# Designing an antibody Fv against the bacterial phosphatase NudJ

Target sequence: MTGWRPTVAAIIERNGRFLVVEETDGVHPERVFNQPAGHVDPGETMLEAVVRETMEETGLPFTPRAFLGVYHLKAKNGRDYLRSAFIGTVPEGREPAPRDPVILACHWLTREEINARPRSSVVVACIDDYLAGTRYPLSVVEHVFSDR

Starting Fv, with each chain numbered sequentially: VH: DVQLQESGPSLVKPSQTLSLTCSVTGDSFAEISWSWIRKFPGNRLEYMGYVNDDGYTEYNPSLKSRISITRDTSKNQYYLDLNSVTTEDTATYYCANLDEDYWGQGTLVTVSA VL: DIVLTQSPATLSVTPGNSVSLSCRASQSVKAELHWYQQKSHESPRLLIKYGSERVSGIPSRFRGRGRGTRFRLSINSVETEDFGMYFCQQDRLDIPTFGGGTKLEIK

In silico complex, binder last:
Amino acid sequence: MTGWRPTVAAIIERNGRFLVVEETDGVHPERVFNQPAGHVDPGETMLEAVVRETMEETGLPFTPRAFLGVYHLKAKNGRDYLRSAFIGTVPEGREPAPRDPVILACHWLTREEINARPRSSVVVACIDDYLAGTRYPLSVVEHVFSDR
Amino acid sequence: DVQLQESGPSLVKPSQTLSLTCSVTGDSFAEISWSWIRKFPGNRLEYMGYVNDDGYTEYNPSLKSRISITRDTSKNQYYLDLNSVTTEDTATYYCANLDEDYWGQGTLVTVSA
Amino acid sequence: DIVLTQSPATLSVTPGNSVSLSCRASQSVKAELHWYQQKSHESPRLLIKYGSERVSGIPSRFRGRGRGTRFRLSINSVETEDFGMYFCQQDRLDIPTFGGGTKLEIK
Repeated sequence: MTGWRPTVAAIIERNGRFLVVEETDGVHPERVFNQPAGHVDPGETMLEAVVRETMEETGLPFTPRAFLGVYHLKAKNGRDYLRSAFIGTVPEGREPAPRDPVILACHWLTREEINARPRSSVVVACIDDYLAGTRYPLSVVEHVFSDR
Repeated sequence: DVQLQESGPSLVKPSQTLSLTCSVTGDSFAEISWSWIRKFPGNRLEYMGYVNDDGYTEYNPSLKSRISITRDTSKNQYYLDLNSVTTEDTATYYCANLDEDYWGQGTLVTVSA
Repeated sequence: DIVLTQSPATLSVTPGNSVSLSCRASQSVKAELHWYQQKSHESPRLLIKYGSERVSGIPSRFRGRGRGTRFRLSINSVETEDFGMYFCQQDRLDIPTFGGGTKLEIK
């Protein structure tokens, strides 16, 4: 493998709170917070992936509205993640519930509550960039097919 | 090209420490993680743990009380120590990097009285 | 811990016939399931990553599919060089686990 792992994340804010998932790393008992996030599967665009991952991890349909940015995360396990973060919304009036049993719970938390136990520093970095007003049109993200 | 070579004793007595060396040659990959994986008689594979470029380690919980993985960056060598071995630790031991699909040729270690 | 269960343990096949190998995960690994081949006297090598993506140089007769807890590796028209062990491996969690393997042997 190349060692690079393309991932997507959903930044979903409502009234100063962010939709996050609670998970473990499978080795340590500590439960940590992350955005709804995961790998881009083979054959999938990044927009398809972020909608799918949000549905799997929160049970909610995610509507991407803007692009936040790309983050290189060198994880402690030595993996290189290329995280593309998307800003968007989910329907009001529906309670989040994970459809993936690896996800332990979903929460609407403040930045400070998330910062108490983030999965990694990128989780809070994404929130801080969002709060600073960083937004790009979705059109900066293109899926281009080569005919070769 | 990167080459991995395991070295160490082929026979270890029960209750002793199994100690192996992985030597990495070729292009420098000091910034990536190196793992130990073993294959038991009967072909079962077990991931034992890794050490990353800054010395951070994670171990399979089933081995956590007995295993130590360390590195010497000046020699591009990585070490496995497995304490208090039993005959159940008889296996072929590989050093590897799964993300890059690098594997050593493996070394058989027999634990026998 | 995520347990991967491979079946069957052994497949005997005449070259030219097609086979399908199964890997079942005790909990979802999403698409983070990979397939390895290990021939006699060789180290393992990666065939399929992320459930379905062939590694460069792997023949098209090898196909992977699946997501979540159920995965399959298919080999169309098995060739004599294909005999050996096949392992699935997950890395959704920090410590990967391997399946027990399927031995593909000549009938």

All structures and binding outcomes here are computed predictions, and none has been measured.

## CDR-H2 and the light-chain loops

Trial 1. Heavy-chain N52 hydrogen-bonds to the backbone of target K76, and light-chain D94 to target D25 and N77. What does heavy-chain N52M/light-chain D94A do?

Result: It ranks far worse than the starting design, with no reliable binding pose. Losing polar side chains at both contacts may be the cause, though their shares cannot be separated.

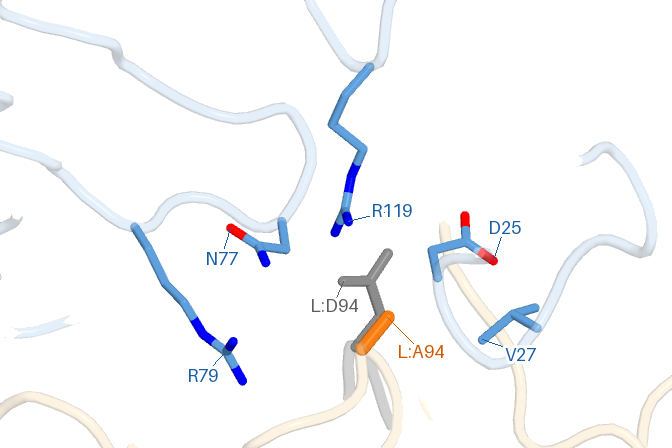
Light-chain D94A overlaid on the earlier pose near target D25 and N77, with the old side chain gray, the new one orange and target residues blue. In every panel, a dashed line is a polar contact in that particular model; the discussion ignores those that don't recur across predictions.

Trial 2. Heavy-chain E58 hydrogen-bonds to target H28. Does E58N change anything?

Result: Predicted binding is about the same, and the starting design remains the working design. N58 bonds to the backbone of target G26 instead, apparently an even trade.

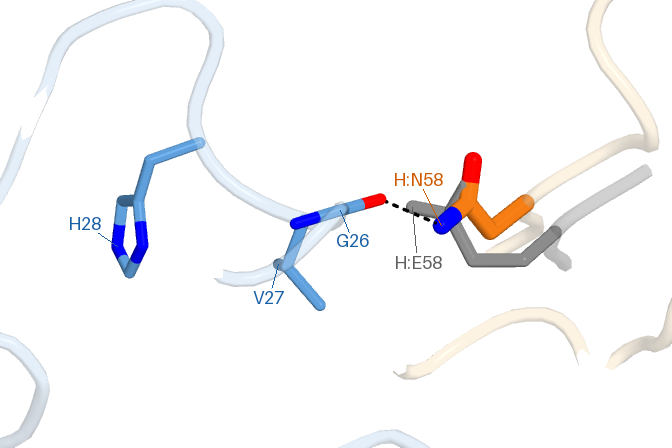
Heavy-chain E58N beside target G26, V27 and H28.

Trial 3. Light-chain E32 forms a salt bridge with target R5, and both hydrogen-bonds to and rests against target H39. What happens with E32L?

Result: The mutation is predicted to stabilize the complex and joins the working design. L32 keeps only the packing on H39, while heavy-chain D99 gains a salt bridge to target R79. R5 has other acidic partners, so a nonpolar neighbor for the histidine ring may be worth more than another charge.

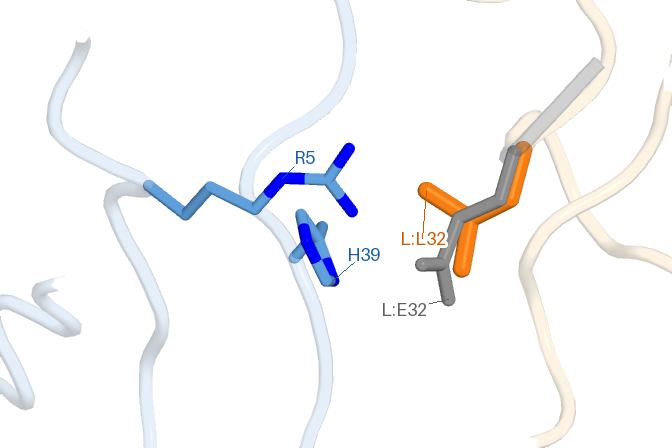
Light-chain E32L with target R5 and H39.

Trial 4. Heavy-chain N52 bonds to the target's K76 backbone, while light-chain E53 only grazes target P42. How does heavy-chain N52E/light-chain E53Y fare?

Result: It comes out far behind in the prediction, and no dependable pose emerges. A longer, charged residue may fit poorly against that backbone, but the tyrosine could also be responsible.

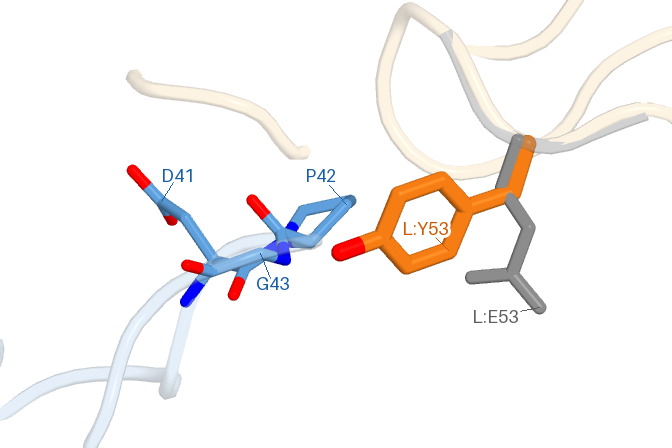
Light-chain E53Y overlaid on the earlier pose near target D41, P42 and G43.

Trial 5. Light-chain D91 makes salt bridges to target R5 and R79, and light-chain L93 brushes target D25, G26 and V102. What about D91R/L93V?

Result: Predicted binding is much weaker, without a credible pose. An arginine facing two target arginines suggests repulsion, although the valine's effect is not isolated.

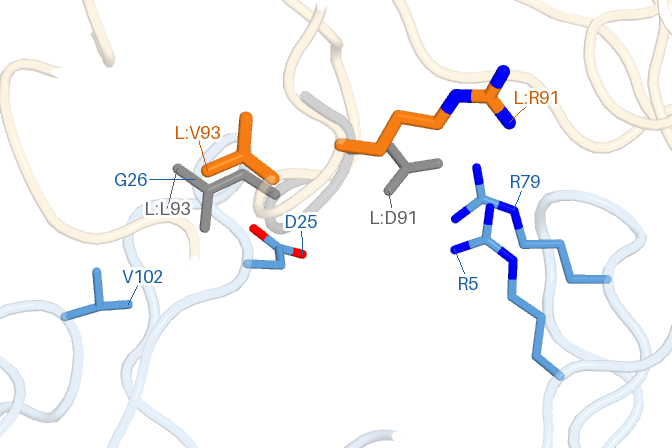
Light-chain D91R/L93V overlaid on the earlier pose near target R5, G26, R79 and V102.

Trial 6. Besides the salt bridges of light-chain D91, consider light-chain D94, which pairs with target R119 and shares a backbone hydrogen bond with target D25. What follows from D91E/D94Y?

Result: The predicted effect is strongly negative. E91 keeps both salt bridges, while Y94 lies against target D25 and V27 without the backbone bond or the R119 pairing. Those losses may matter, or the longer acid may shift the loop.

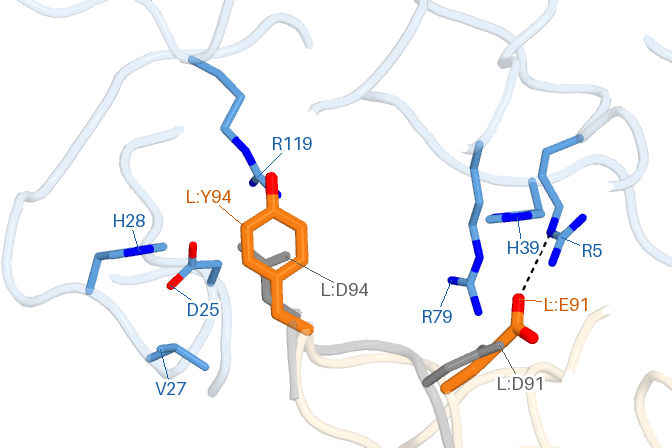
Light-chain D91E/D94Y with target R5, D25, V27, R79 and R119.

## Around the target's K74–R79 segment and the flanking contacts

Trial 7. Heavy-chain S33 hydrogen-bonds to the backbone of target N77, and heavy-chain Y50 leans on target K76 and N77. How does S33R/Y50K compare?

Result: It ranks far worse and yields no trustworthy pose. Two long, positive side chains probably clash with, or are repelled by, this basic stretch.

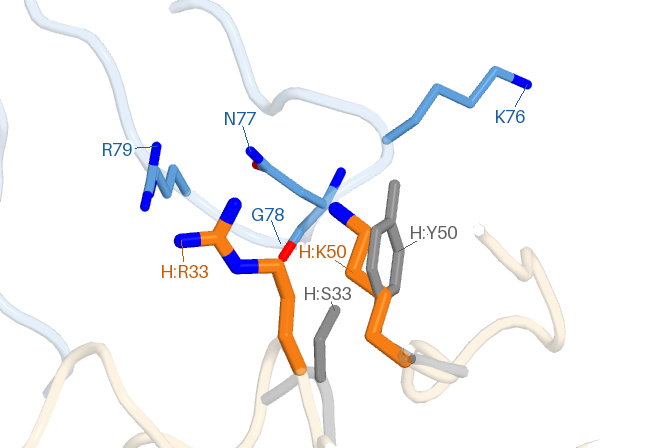
Heavy-chain S33R/Y50K overlaid on the earlier pose near target K76, N77, G78 and R79.

Trial 8. Heavy-chain D53 has no stable contact, and light-chain S28 scarcely reaches target D100 and V102. What does heavy-chain D53Y/light-chain S28Y bring?

Result: The pair comes out ahead in the prediction, and both mutations are carried forward. Y53 packs against target K74 and G78, while Y28 covers target E56 and D100 and hydrogen-bonds to E56. The rings seem to reach surface that the short residues left unused, though neither can be credited alone.

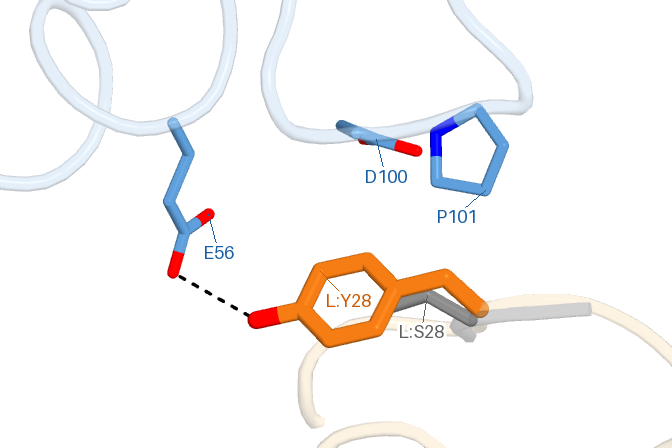
Light-chain S28Y with target E56, D100 and P101.

Trial 9. Heavy-chain D54 also lacks a lasting target contact. Does reversing its charge with D54K matter?

Result: The ranking hardly moves, and the mutation is not kept. K54 finds no steady partner either, which probably explains the indifference.

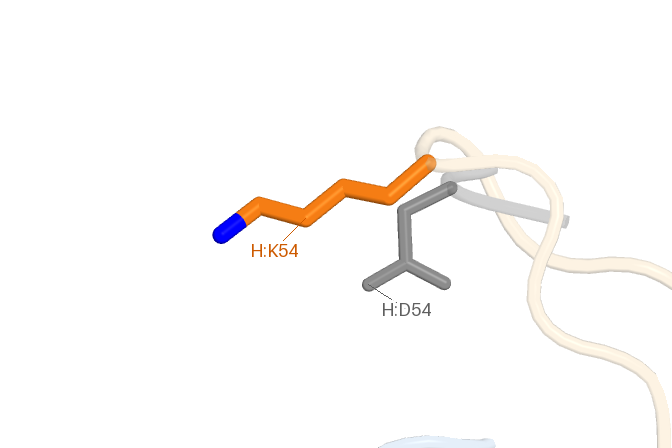
Heavy-chain D54K, with no target residue near enough to draw.

Trial 10. Heavy-chain Y50 rests on target N77, while light-chain R92 forms a salt bridge with target D100 and touches target V102. What comes of heavy-chain Y50M/light-chain R92I?

Result: The pair is predicted to destabilize the complex. M50 and I92 still touch N77 and V102, but the D100 salt bridge disappears, as does the bond from heavy-chain S33 to N77. Packing alone seems not to replace these polar links.

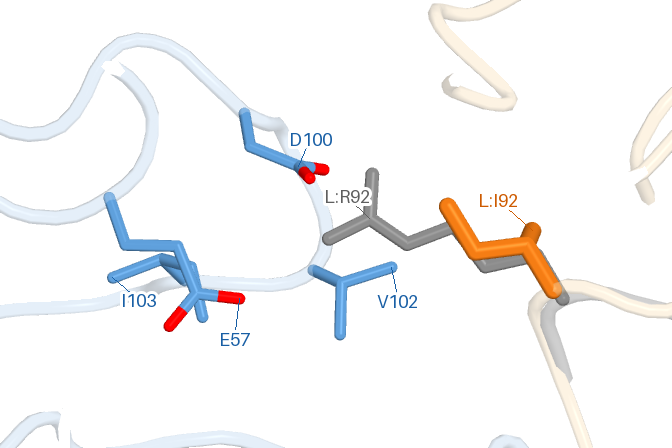
Light-chain R92I with target E57, D100, V102 and I103.

## The light chain's face toward the target

Trial 11. Light-chain L32 sits against target H39, and light-chain S52 just skims target P42. Where does L32S/S52K land?

Result: It falls far behind in the prediction. K52 now packs against P42, but S32 holds no steady contact. Uncovering H39 is a plausible cause, although the added charge may contribute.

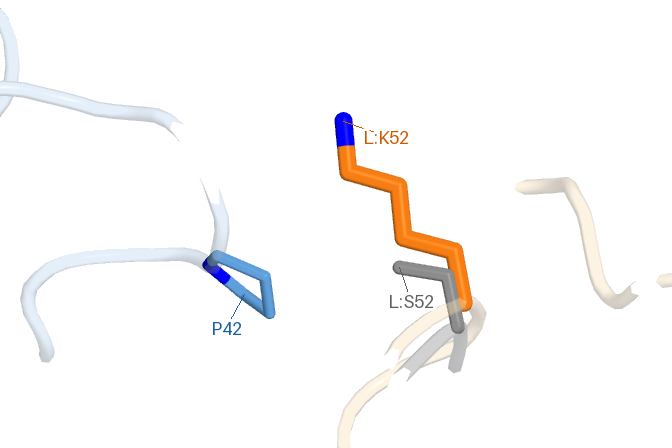
Light-chain S52K beside target P42.

Trial 12. Light-chain L93 lies on target D25 and G26, and light-chain D94 bonds to the D25 backbone despite their matching charges. What is the effect of L93R/D94N?

Result: Predicted binding is weaker. R93 hydrogen-bonds to target T24, and N94 keeps the backbone bond while adding another bond to D25. Heavy-chain E58 loses its bond to target H28, but the contacts otherwise look favorable and do not readily explain the decline.

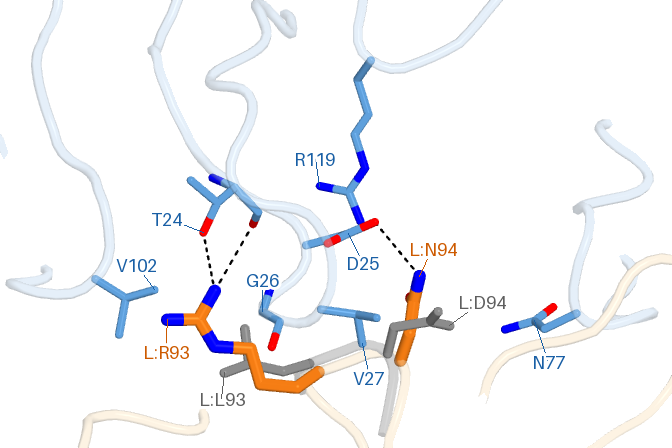
Light-chain L93R/D94N with target T24, D25, G26 and N77.

Trial 13. What if light-chain L93, still against target D25 and G26, is changed alone by L93T?

Result: The predicted effect is about neutral, so leucine stays. T93 still touches G26, suggesting that a smaller residue can maintain this contact.

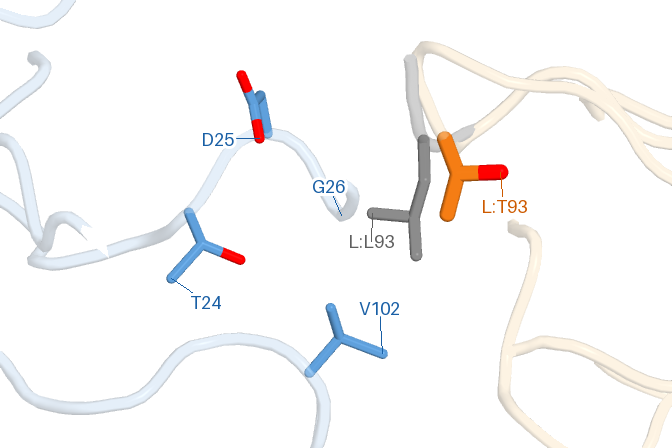
Light-chain L93T with target T24, D25, G26 and V102.

## CDR-H2 and its partners across the interface

Trial 14. Heavy-chain N52 touches target K76 and bonds to its backbone, while heavy-chain Y53 covers target K74 and G78. How does N52E/Y53N perform?

Result: The variant ranks far worse. E52 bonds to the backbone of target N77 and G78 instead of K76, and N53 loses steady contact. Both the missing ring and the shifted bonding could contribute.

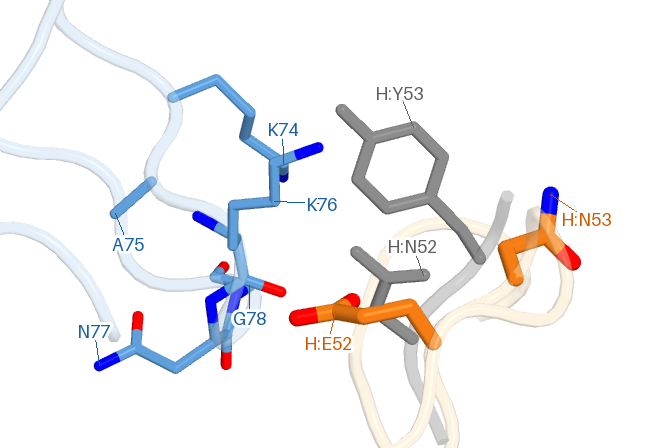
Heavy-chain N52E/Y53N with target K74, K76, N77 and G78.

Trial 15. Heavy-chain Y50 contacts target N77. Light-chain K30 forms salt bridges with target E53 and E57 and bonds to the backbone of target A37. What does heavy-chain Y50A/light-chain K30V do?

Result: It is predicted to destabilize the complex greatly, leaving no convincing pose. Valine cannot pair with the acidic helix and alanine offers little packing, so either loss could be decisive.

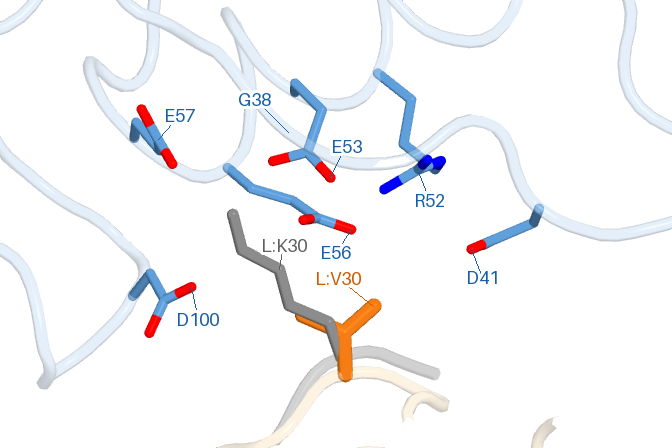
Light-chain K30V near target E53, E56 and E57.

Trial 16. Heavy-chain N52 bonds to the target's K76 backbone, and light-chain L93 meets target D25 and G26. What happens with heavy-chain N52S/light-chain L93F?

Result: Predicted binding is stronger, and both mutations enter the working design. S52 bonds to the backbone of both K76 and G78 and touches target N77, while F93 spans target G26 and V102. A compact hydroxyl may fit the loop more closely and the ring may add nonpolar contact, but their contributions are not separated.

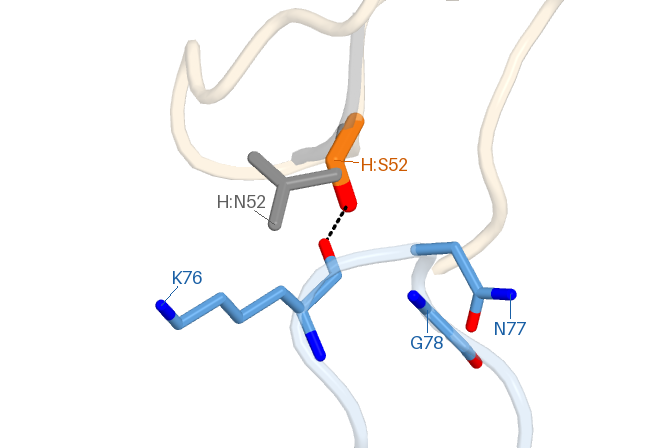
Heavy-chain N52S with target K76, N77 and G78.

Trial 17. Heavy-chain S52 bonds to the backbone of target K76 and G78, and heavy-chain D99 forms salt bridges with target R5 and R79. How does S52V/D99P turn out?

Result: It ranks worse and is set aside. V52 touches target N77 without hydrogen bonding, and P99 only grazes target M1 and G3. Losing polar contacts at both sites is the likely reason.

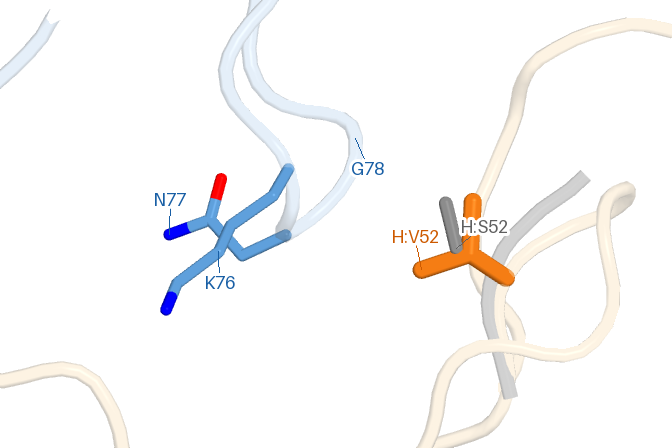
Heavy-chain S52V with target K76, N77 and G78.

## What the predictions favor against NudJ

The best design comes from trial 16 and ranks far better than the start, with a confidently modelled interface. It carries heavy-chain N52S/D53Y and light-chain S28Y/E32L/L93F.

Final sequence: VH: DVQLQESGPSLVKPSQTLSLTCSVTGDSFAEISWSWIRKFPGNRLEYMGYVSYDGYTEYNPSLKSRISITRDTSKNQYYLDLNSVTTEDTATYYCANLDEDYWGQGTLVTVSA VL: DIVLTQSPATLSVTPGNSVSLSCRASQYVKALLHWYQQKSHESPRLLIKYGSERVSGIPSRFRGRGRGTRFRLSINSVETEDFGMYFCQQDRFDIPTFGGGTKLEIK

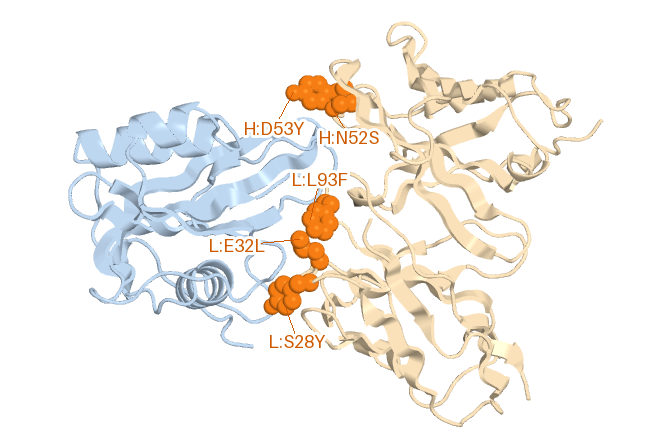
The final complex, with the target pale blue, the binder pale orange and side chains that differ from the start as orange spheres.

Most mutations come in pairs, so these preferences are largely inferences. The predictions favor matched charges: aspartates at light-chain 91 and heavy-chain 99 for target R5 and R79, lysine at light-chain 30 for target E53 and E57, and arginine at light-chain 92 for target D100. Light-chain R67, never varied, pairs with target D41 and E56.

Along the target's K74–G78 stretch, they favor small hydrogen-bonding residues at heavy-chain 33 and 52, with tyrosines at heavy-chain 50 and 53. On the light chain, they favor leucine at 32 against target H39, tyrosine at 28 over target E56, phenylalanine at 93 across target G26 and V102, and aspartate kept at 94. Heavy-chain 54 and 58 tolerate the substitutions tried.

Avoid placing positive charges against the target's R5, K76 and R79, putting long or nonpolar side chains at heavy-chain 52, and shrinking the residues that cover target H39, K74 and N77.